# Reshaping a minibinder for a STAS/SEC14 domain protein

Our target is a STAS/SEC14 domain-containing protein from Sphingomonadales, possibly a single domain of it. The site is a mostly helical surface, rich in aromatic and other nonpolar side chains, with some polar and charged groups among them.

Here is the target: MFTFIEDLPADVLGVEASGPITHEDYQKLIPRVDAMLGKGPIKALYIFNEGVTEFSPQAFWDDQVFTVRHWRDFSHLAIVSDVGWARLATRMFAPLFPAKLKLFRMDQLADAKAWIASAS

And here is our starting binder, 91 residues long: NRNIKAAERVIQILEKLKPSAGKKASKVISTMIRVAKRQLKLLKDEEENGDDGEDYKNLARALAFFANHALFIADKLLKEEEDDDDDDDDQ

Backbone model:
Amino acid sequence: MFTFIEDLPADVLGVEASGPITHEDYQKLIPRVDAMLGKGPIKALYIFNEGVTEFSPQAFWDDQVFTVRHWRDFSHLAIVSDVGWARLATRMFAPLFPAKLKLFRMDQLADAKAWIASAS
Amino acid sequence: NRNIKAAERVIQILEKLKPSAGKKASKVISTMIRVAKRQLKLLKDEEENGDDGEDYKNLARALAFFANHALFIADKLLKEEEDDDDDDDDQ
Repeated sequence: MFTFIEDLPADVLGVEASGPITHEDYQKLIPRVDAMLGKGPIKALYIFNEGVTEFSPQAFWDDQVFTVRHWRDFSHLAIVSDVGWARLATRMFAPLFPAKLKLFRMDQLADAKAWIASAS
Repeated sequence: NRNIKAAERVIQILEKLKPSAGKKASKVISTMIRVAKRQLKLLKDEEENGDDGEDYKNLARALAFFANHALFIADKLLKEEEDDDDDDDDQ
């Protein structure tokens, strides 16, 4: 399930993932990204919660498609998580993306918000 | 092990794709291969030590997630080079 974080600067997309991730979650995410693309590269704050257990087969496909479609659309990504495999995956992806990726722990959420808000 | 074999298969596919890539795509694919091989080595080391705990599970899941995405990203980058060549043609 994706929950959108509303009290962020207008040029920052805020998403928290928790529980099962489904196709419907990507159906909600895509229009938000599309609406922001007209204003330039997107800065994102992505919280990967401990409660995330699985991607449904469709959601896993949607994530791959989303990643490829928006490969160059993000300038900065702040990833916040204490989930071990998600943190490892983030480190593996960091050198691949054009975007600047930075990884934070959940107790560093305020630092992540500060970093992404001031990123240029 | 099934996780190790799956990751090795993805690395082999990436290595076969690399020669047909332009400079930008080749650099990203090379980075994918290097990162995946490093993670695979860590996973093999954990398995050889008989460790099937949290560290092994995290390594395996992260590698599987990465490897599957890497194939999609590589295909996109190669297709973009074809489209850029066609679109960038002032012929």

What each sequence change does is inferred from predicted complexes, so structures and outcomes alike are computed, not measured. Every replacement is in the binder, and each mutant is built on and compared with the best design so far, which we call the template.

## Gln39 to Phe, Asn68 to Gln and His69 to Tyr

With these replacements, the modelled interface deteriorates sharply. In the template, Gln39 lies against target Met92 and Asn68 against target Phe60. Binder His69 sits among the target's Phe60, Gln64, Thr67 and Phe93 and hydrogen bonds to its Asp63. A longer tyrosine might spoil that fit, but the mutant cannot be placed reliably, so we cannot check.

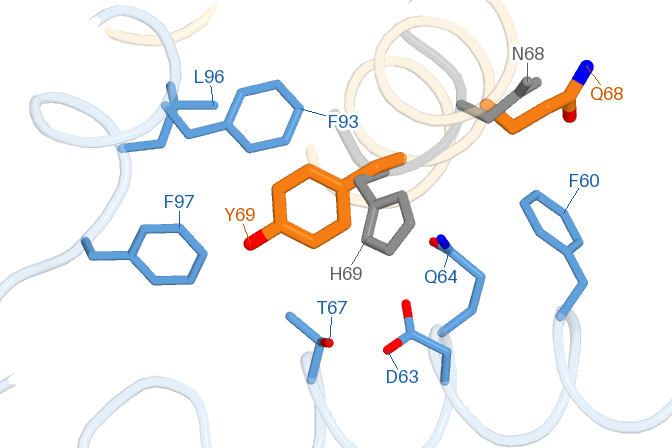
Binder His69 to Tyr and Asn68 to Gln, old side chains gray and new ones orange, with target residues including Phe60, Asp63 and Gln64 in blue. In every panel, a dashed line is a polar contact in that particular model; the text counts only contacts that most of the models share.

## Phe65 to Val, Phe66 to Ile and Leu77 to Trp

This combination is expected to hurt badly. On the binder's third helix, Phe65 meets target Phe60, Trp85 and Phe93, while Phe66 meets target Met92, Phe93 and Leu96. Binder Leu77 only grazes the target. The mutant's position is uncertain, but smaller, branched side chains plausibly cover less of this nonpolar surface than rings do.

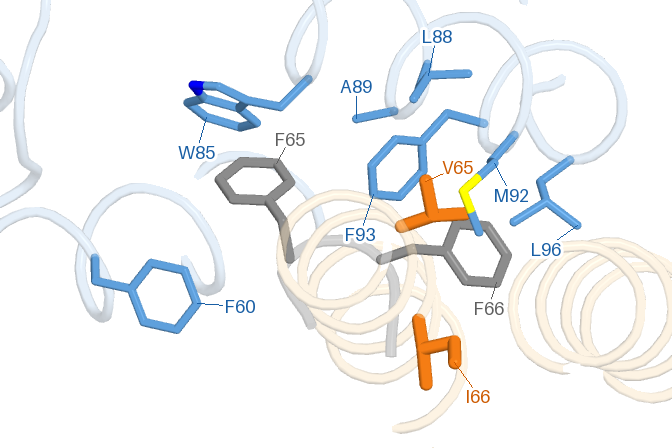
Binder Phe65 to Val and Phe66 to Ile, overlaid on the template's pose, near target Phe60, Trp85 and Phe93.

## Arg61 to Leu, Ala62 to Val and Phe66 to Tyr

The modelled interface deteriorates greatly, leaving no dependable arrangement. In the template, Arg61 rests on target Trp85, and Ala62 tucks against target Trp85, Leu88 and Ala89. Valine may crowd that spot, and tyrosine may push a hydroxyl into nonpolar surroundings, but we cannot separate the effects.

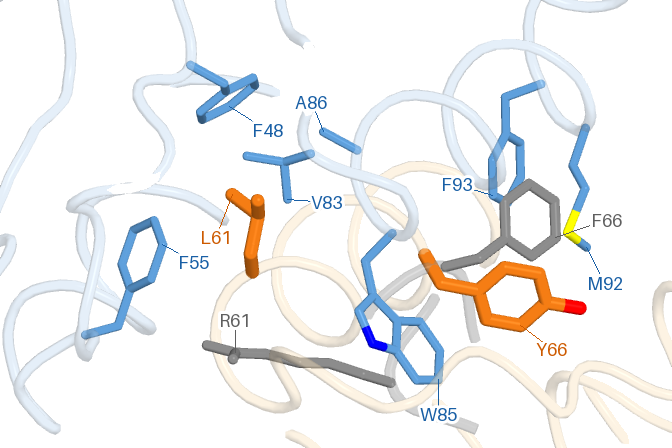
Binder Phe66 to Tyr and Arg61 to Leu, with target Trp85, Met92 and Phe93.

## Arg61 to Thr and Leu77 to Trp

This pair is expected to hurt. Threonine still touches target Trp85, and the new tryptophan settles against target Trp71. Elsewhere, the backbone of binder Asn68 gains a hydrogen bond to target Gln64 and binder Ile73 reaches target Val68, but the salt bridge from binder Glu80 to target Arg72 disappears. That loss, or the shorter side chain at binder position 61, may outweigh the gains.

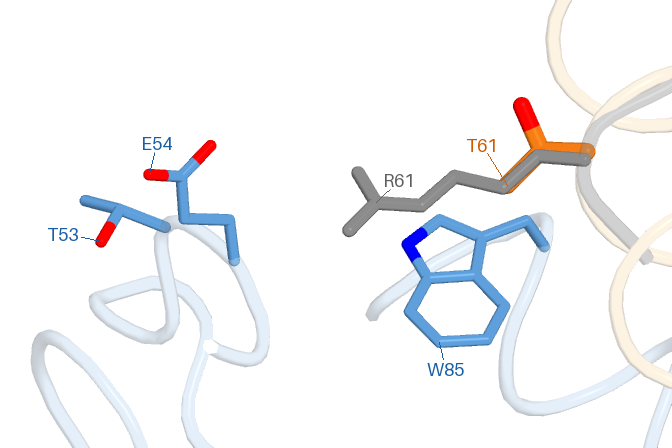
Binder Arg61 to Thr, with target Thr53, Glu54 and Trp85.

## Ala62 to Glu and Asn68 to Arg

Here the modelled interface deteriorates severely, and we have no trustworthy new contacts to inspect. Glutamate would bring bulk and charge into alanine's niche by target Leu88 and Ala89, while arginine would put a charge beside target Phe60. Burying either without a partner could be costly.

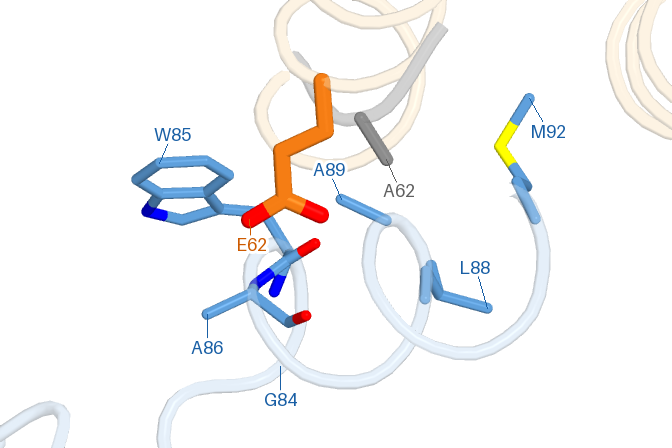
Binder Ala62 to Glu, overlaid on the template's pose, near target Trp85, Leu88 and Ala89.

## Asn68 to Ser and His69 to Met

These replacements are expected to hurt a great deal. Methionine cannot reproduce histidine's hydrogen bond to target Asp63, and serine offers target Phe60 less surface than asparagine does. Both explanations are inferences, since the mutant finds no convincing position.

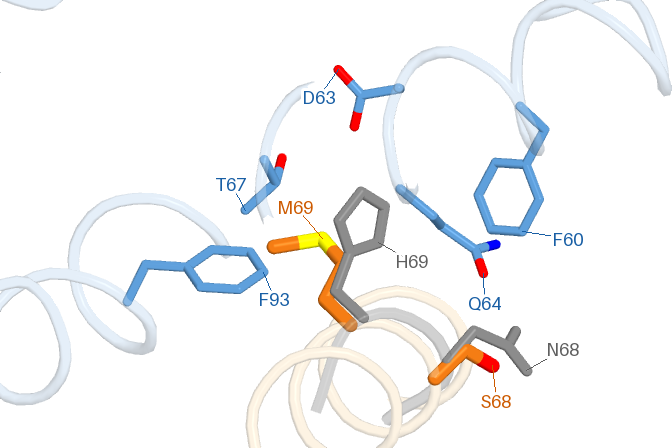
Binder His69 to Met and Asn68 to Ser, overlaid on the template's pose, near target Phe60 and Asp63.

## Thr31 to Ile, Asn58 to Glu and Phe72 to Pro

We see a large deterioration in the modelled interface, and the geometry becomes unclear. The template's Thr31 touches target Pro95 and Leu96, its Asn58 hydrogen bonds to the backbone of target Trp85, and its Phe72 covers target Trp61, Gln64 and Val68. Proline is a natural suspect because it interrupts a helix's hydrogen bonding, though the other replacements may contribute.

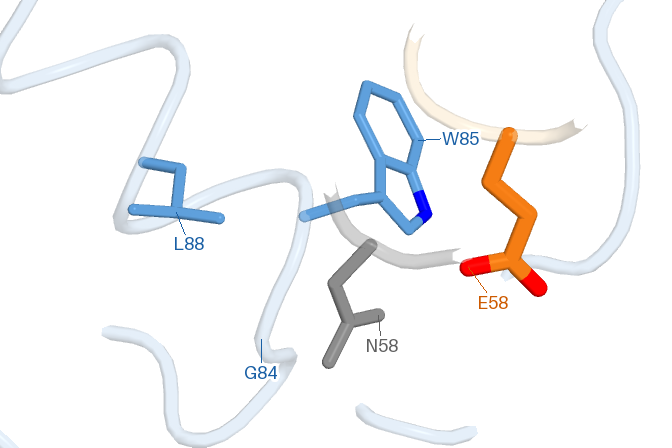
Binder Asn58 to Glu, overlaid on the template's pose, near target Gly84, Trp85 and Leu88.

## Phe65 to Trp

The modelled interface improves. Tryptophan keeps phenylalanine's contacts with target Phe60, Trp85 and Phe93, and also reaches target Phe55 and Asp63. Its larger ring system appears to fill this aromatic hollow more completely. Because the replacement comes alone, we can give it the credit, and this mutant becomes the template.

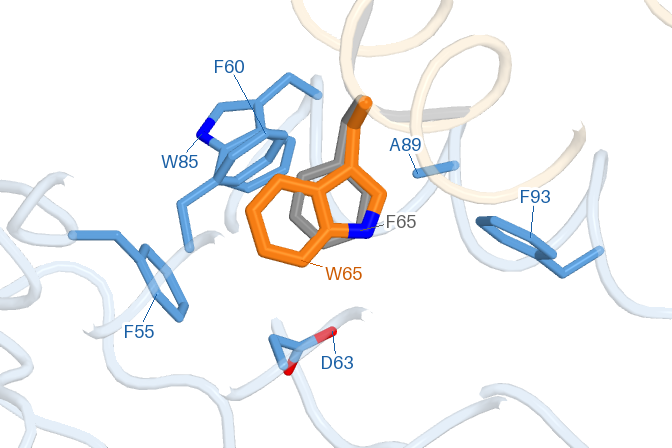
Binder Phe65 to Trp, with target Phe55, Phe60, Asp63, Trp85 and Phe93.

## Asn58 to Phe and Phe66 to Val

Together, these are expected to hurt severely. Phenylalanine cannot make asparagine's hydrogen bond to the backbone of target Trp85, and valine probably leaves space against target Met92, Phe93 and Leu96. With the complex so uncertain, we cannot say which matters more.

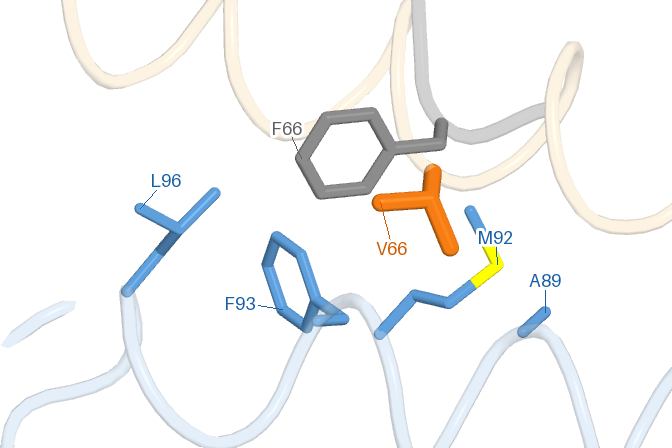
Binder Phe66 to Val, with target Ala89, Met92, Phe93 and Leu96.

## Phe72 to Leu and Lys76 to Met

This pair is expected to help. Leucine retains the contacts with target Trp61, Gln64 and Val68, so a ring seems unnecessary there. Methionine keeps lysine's contact with target Val68 and adds target Trp71, and an uncharged chain plausibly suits those neighbors better. Neither is tested alone, and both join Trp65 in the template.

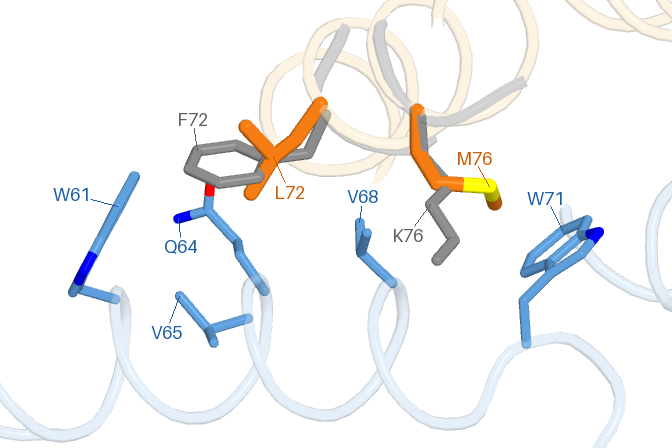
Binder Phe72 to Leu and Lys76 to Met, with target Trp61, Val68 and Trp71.

## Gln39 to Tyr, Gly53 to Thr and Asn58 to Asp

The modelled interface improves, and we carry all three forward. Tyrosine, on the binder's second helix, meets target Met92 as glutamine does, perhaps with a broader face. Binder position 53, in a loop, has no consistent target contact before or after. Aspartate stays against target Gly84 and Trp85 but lacks asparagine's hydrogen bond. The contacts alone do not explain the gain.

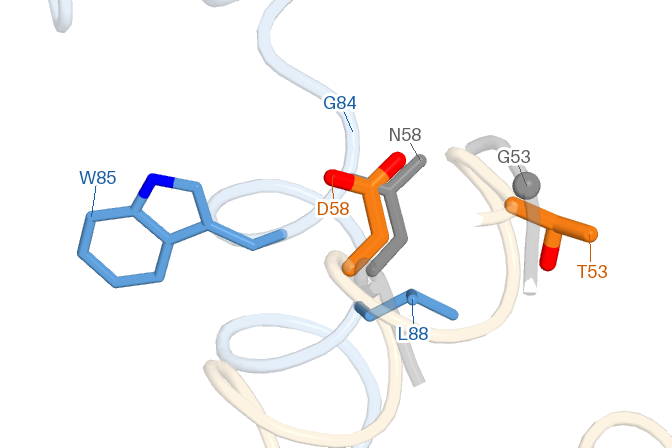
Binder Asn58 to Asp and Gly53 to Thr, with target Gly84, Trp85 and Leu88.

## Leu59 to Ala and Arg61 to Glu

This mutant's modelled interface deteriorates sharply. The template's Leu59 leans on target Leu88, which alanine scarcely reaches. Glutamate still meets target Trp85, but reverses the charge in the vicinity of target Glu54, and binder His69 loses touch with target Phe60. Thinner packing and charge repulsion are both possible causes.

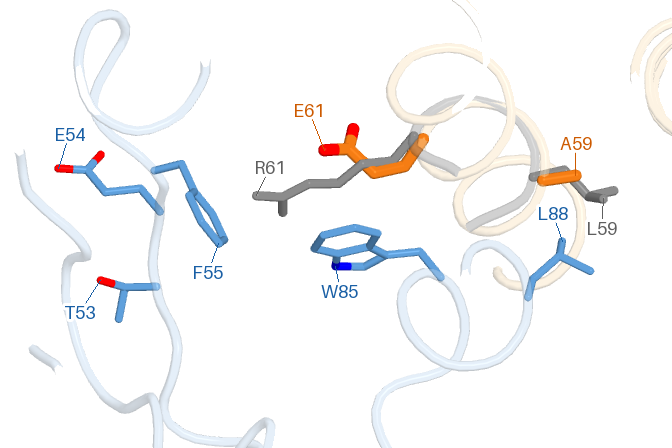
Binder Arg61 to Glu and Leu59 to Ala, with target Glu54, Trp85 and Leu88.

## Tyr39 to Gln and Asn68 to Leu

These are expected to hurt greatly, and the binder no longer docks convincingly. Glutamine sits against target Met92 in earlier templates, which turns suspicion toward leucine without isolating it. Although target Phe60 is nonpolar, the space beside it may favor asparagine's shape or polarity.

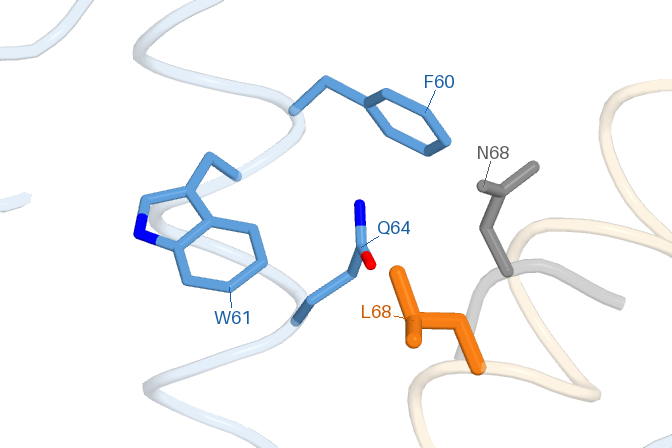
Binder Asn68 to Leu, overlaid on the template's pose, near target Phe60, Trp61 and Gln64.

## Tyr39 to Phe, Ala62 to Tyr and Glu80 to Asp

The modelled interface deteriorates heavily, with no reliable structure to read. Phenylalanine preserves a ring for target Met92, but tyrosine seems much too large for alanine's place among target Trp85, Leu88 and Ala89. The shorter aspartate may also struggle to reach target Arg72.

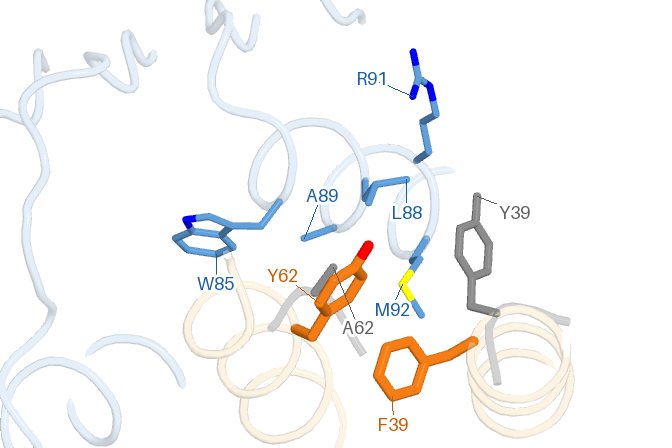
Binder Ala62 to Tyr and Tyr39 to Phe, overlaid on the template's pose, near target Trp85, Leu88 and Met92.

## Arg61 to Leu and Phe66 to Tyr

This pair is expected to hurt badly, leaving the binder's placement in doubt. We have seen it alongside Ala62 to Val, and on the present template it does damage with the alanine intact. Leucine may fit target Trp85 less well than arginine's long chain, or the added hydroxyl may be unwelcome by target Met92, Phe93 and Leu96.

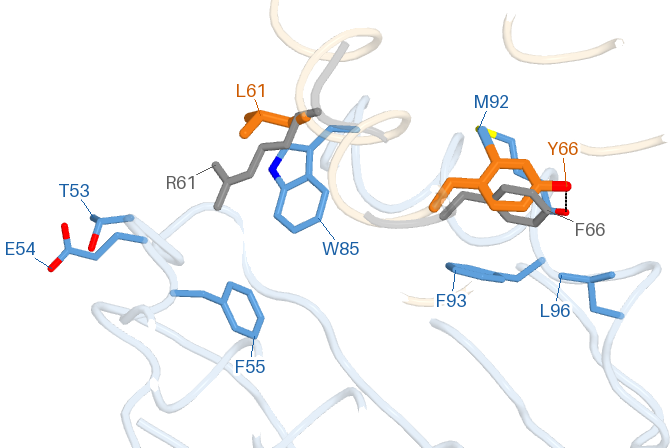
Binder Phe66 to Tyr and Arg61 to Leu, with target Trp85, Met92, Phe93 and Leu96.

## Met32 to Phe

The modelled interface deteriorates. The ring keeps methionine's contact with target Leu96 and adds target Phe93, while binder Asp58 gains a hydrogen bond to the backbone of target Trp85. Yet the binder's Thr31, Trp65 and His69 lose the target's Pro95, Phe93 and Phe60, respectively. The rigid ring seems to make room for itself at the expense of other packing.

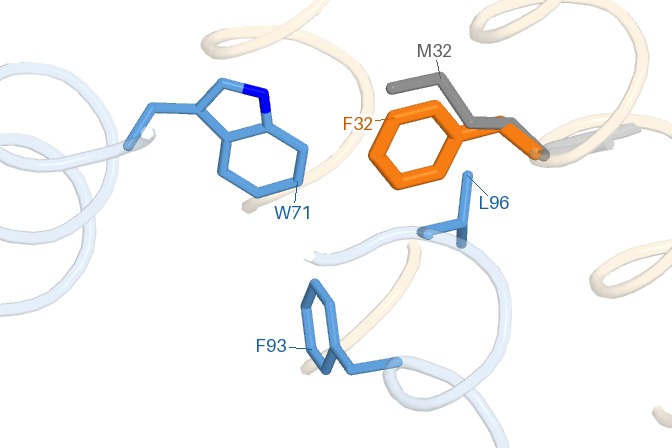
Binder Met32 to Phe, with target Trp71, Phe93 and Leu96.

## Tyr39 to Pro

This replacement is expected to hurt. Where tyrosine lies against target Met92, proline only brushes it, and farther away binder Leu72 loses contact with target Val65. Besides removing the aromatic ring, proline may distort the second helix and shift the binder.

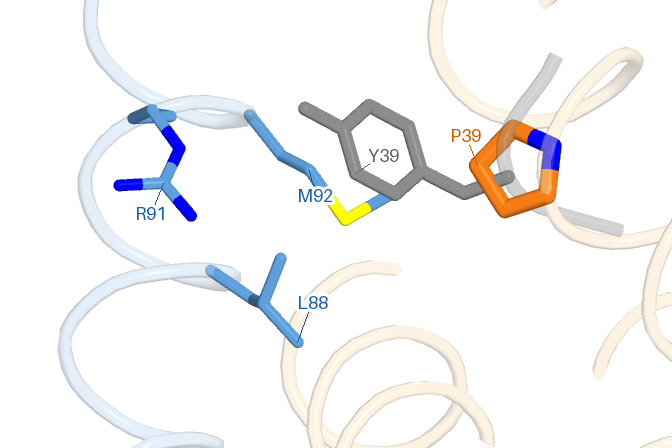
Binder Tyr39 to Pro, with target Leu88, Arg91 and Met92.

## Arg61 to Asp, Asn68 to Gly and Glu80 to Lys

The modelled interface deteriorates drastically, and without a credible complex we must reason from the template. Aspartate offers target Trp85 little nonpolar surface, glycine leaves no side chain for target Phe60, and lysine would confront target Arg72 with a like charge. Any of these could contribute.

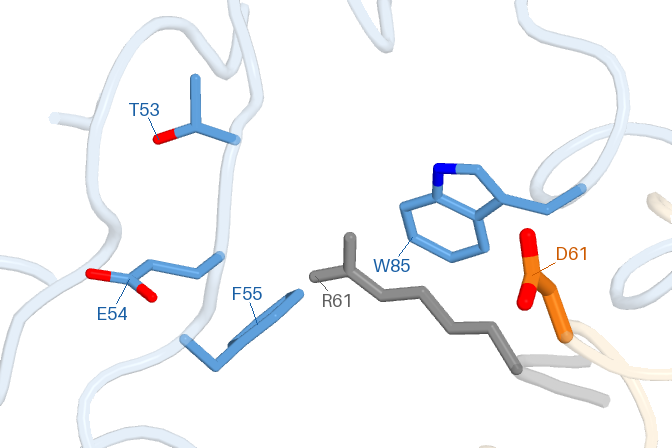
Binder Arg61 to Asp, with target Glu54, Phe55 and Trp85.

## The final design and what this target wants

Our best design combines Gln39 to Tyr, Gly53 to Thr, Asn58 to Asp, Phe65 to Trp, Phe72 to Leu and Lys76 to Met. Its interface is confidently modelled and greatly improved over the start.

Here is its sequence: NRNIKAAERVIQILEKLKPSAGKKASKVISTMIRVAKRYLKLLKDEEENGDDTEDYKDLARALAWFANHALLIADMLLKEEEDDDDDDDDQ

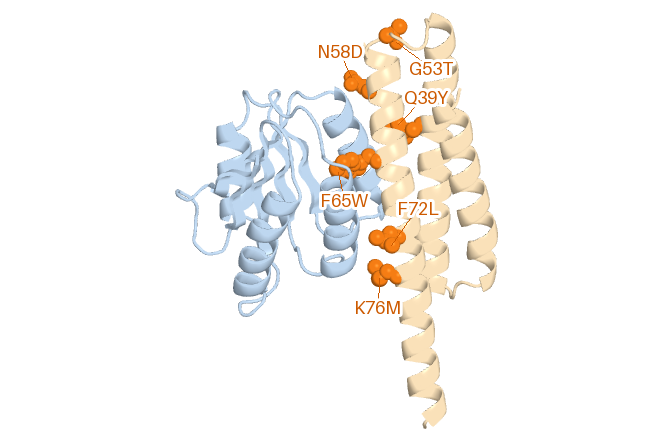
The whole final complex, with the target pale blue, the binder pale orange and side chains that differ from the start as orange spheres.

The predictions favor a closely fitted, largely nonpolar face on the binder's third helix. At its center, Trp65 fills the target's aromatic hollow, the only gain traced to a single replacement. Around it, the favored binder keeps a small Ala62, a nonpolar ring at Phe66, and Leu59 and Arg61 against target Leu88 and Trp85. It also keeps Asn68 beside target Phe60 and His69 hydrogen bonded to target Asp63. These positions change only in combinations, so their individual needs are less certain.

Farther along, the predictions favor aliphatic Leu72 and Met76 over target Val68, and Glu80 paired with target Arg72. From the second helix, flexible Met32 suits target Leu96, and Tyr39 covers target Met92.

They argue against bulk or charge at binder position 62, shrinking the central rings, reversing interface charges and putting proline in the contacting helices. They also caution against judging a larger side chain by its new contacts alone, since it may disturb the packing around it.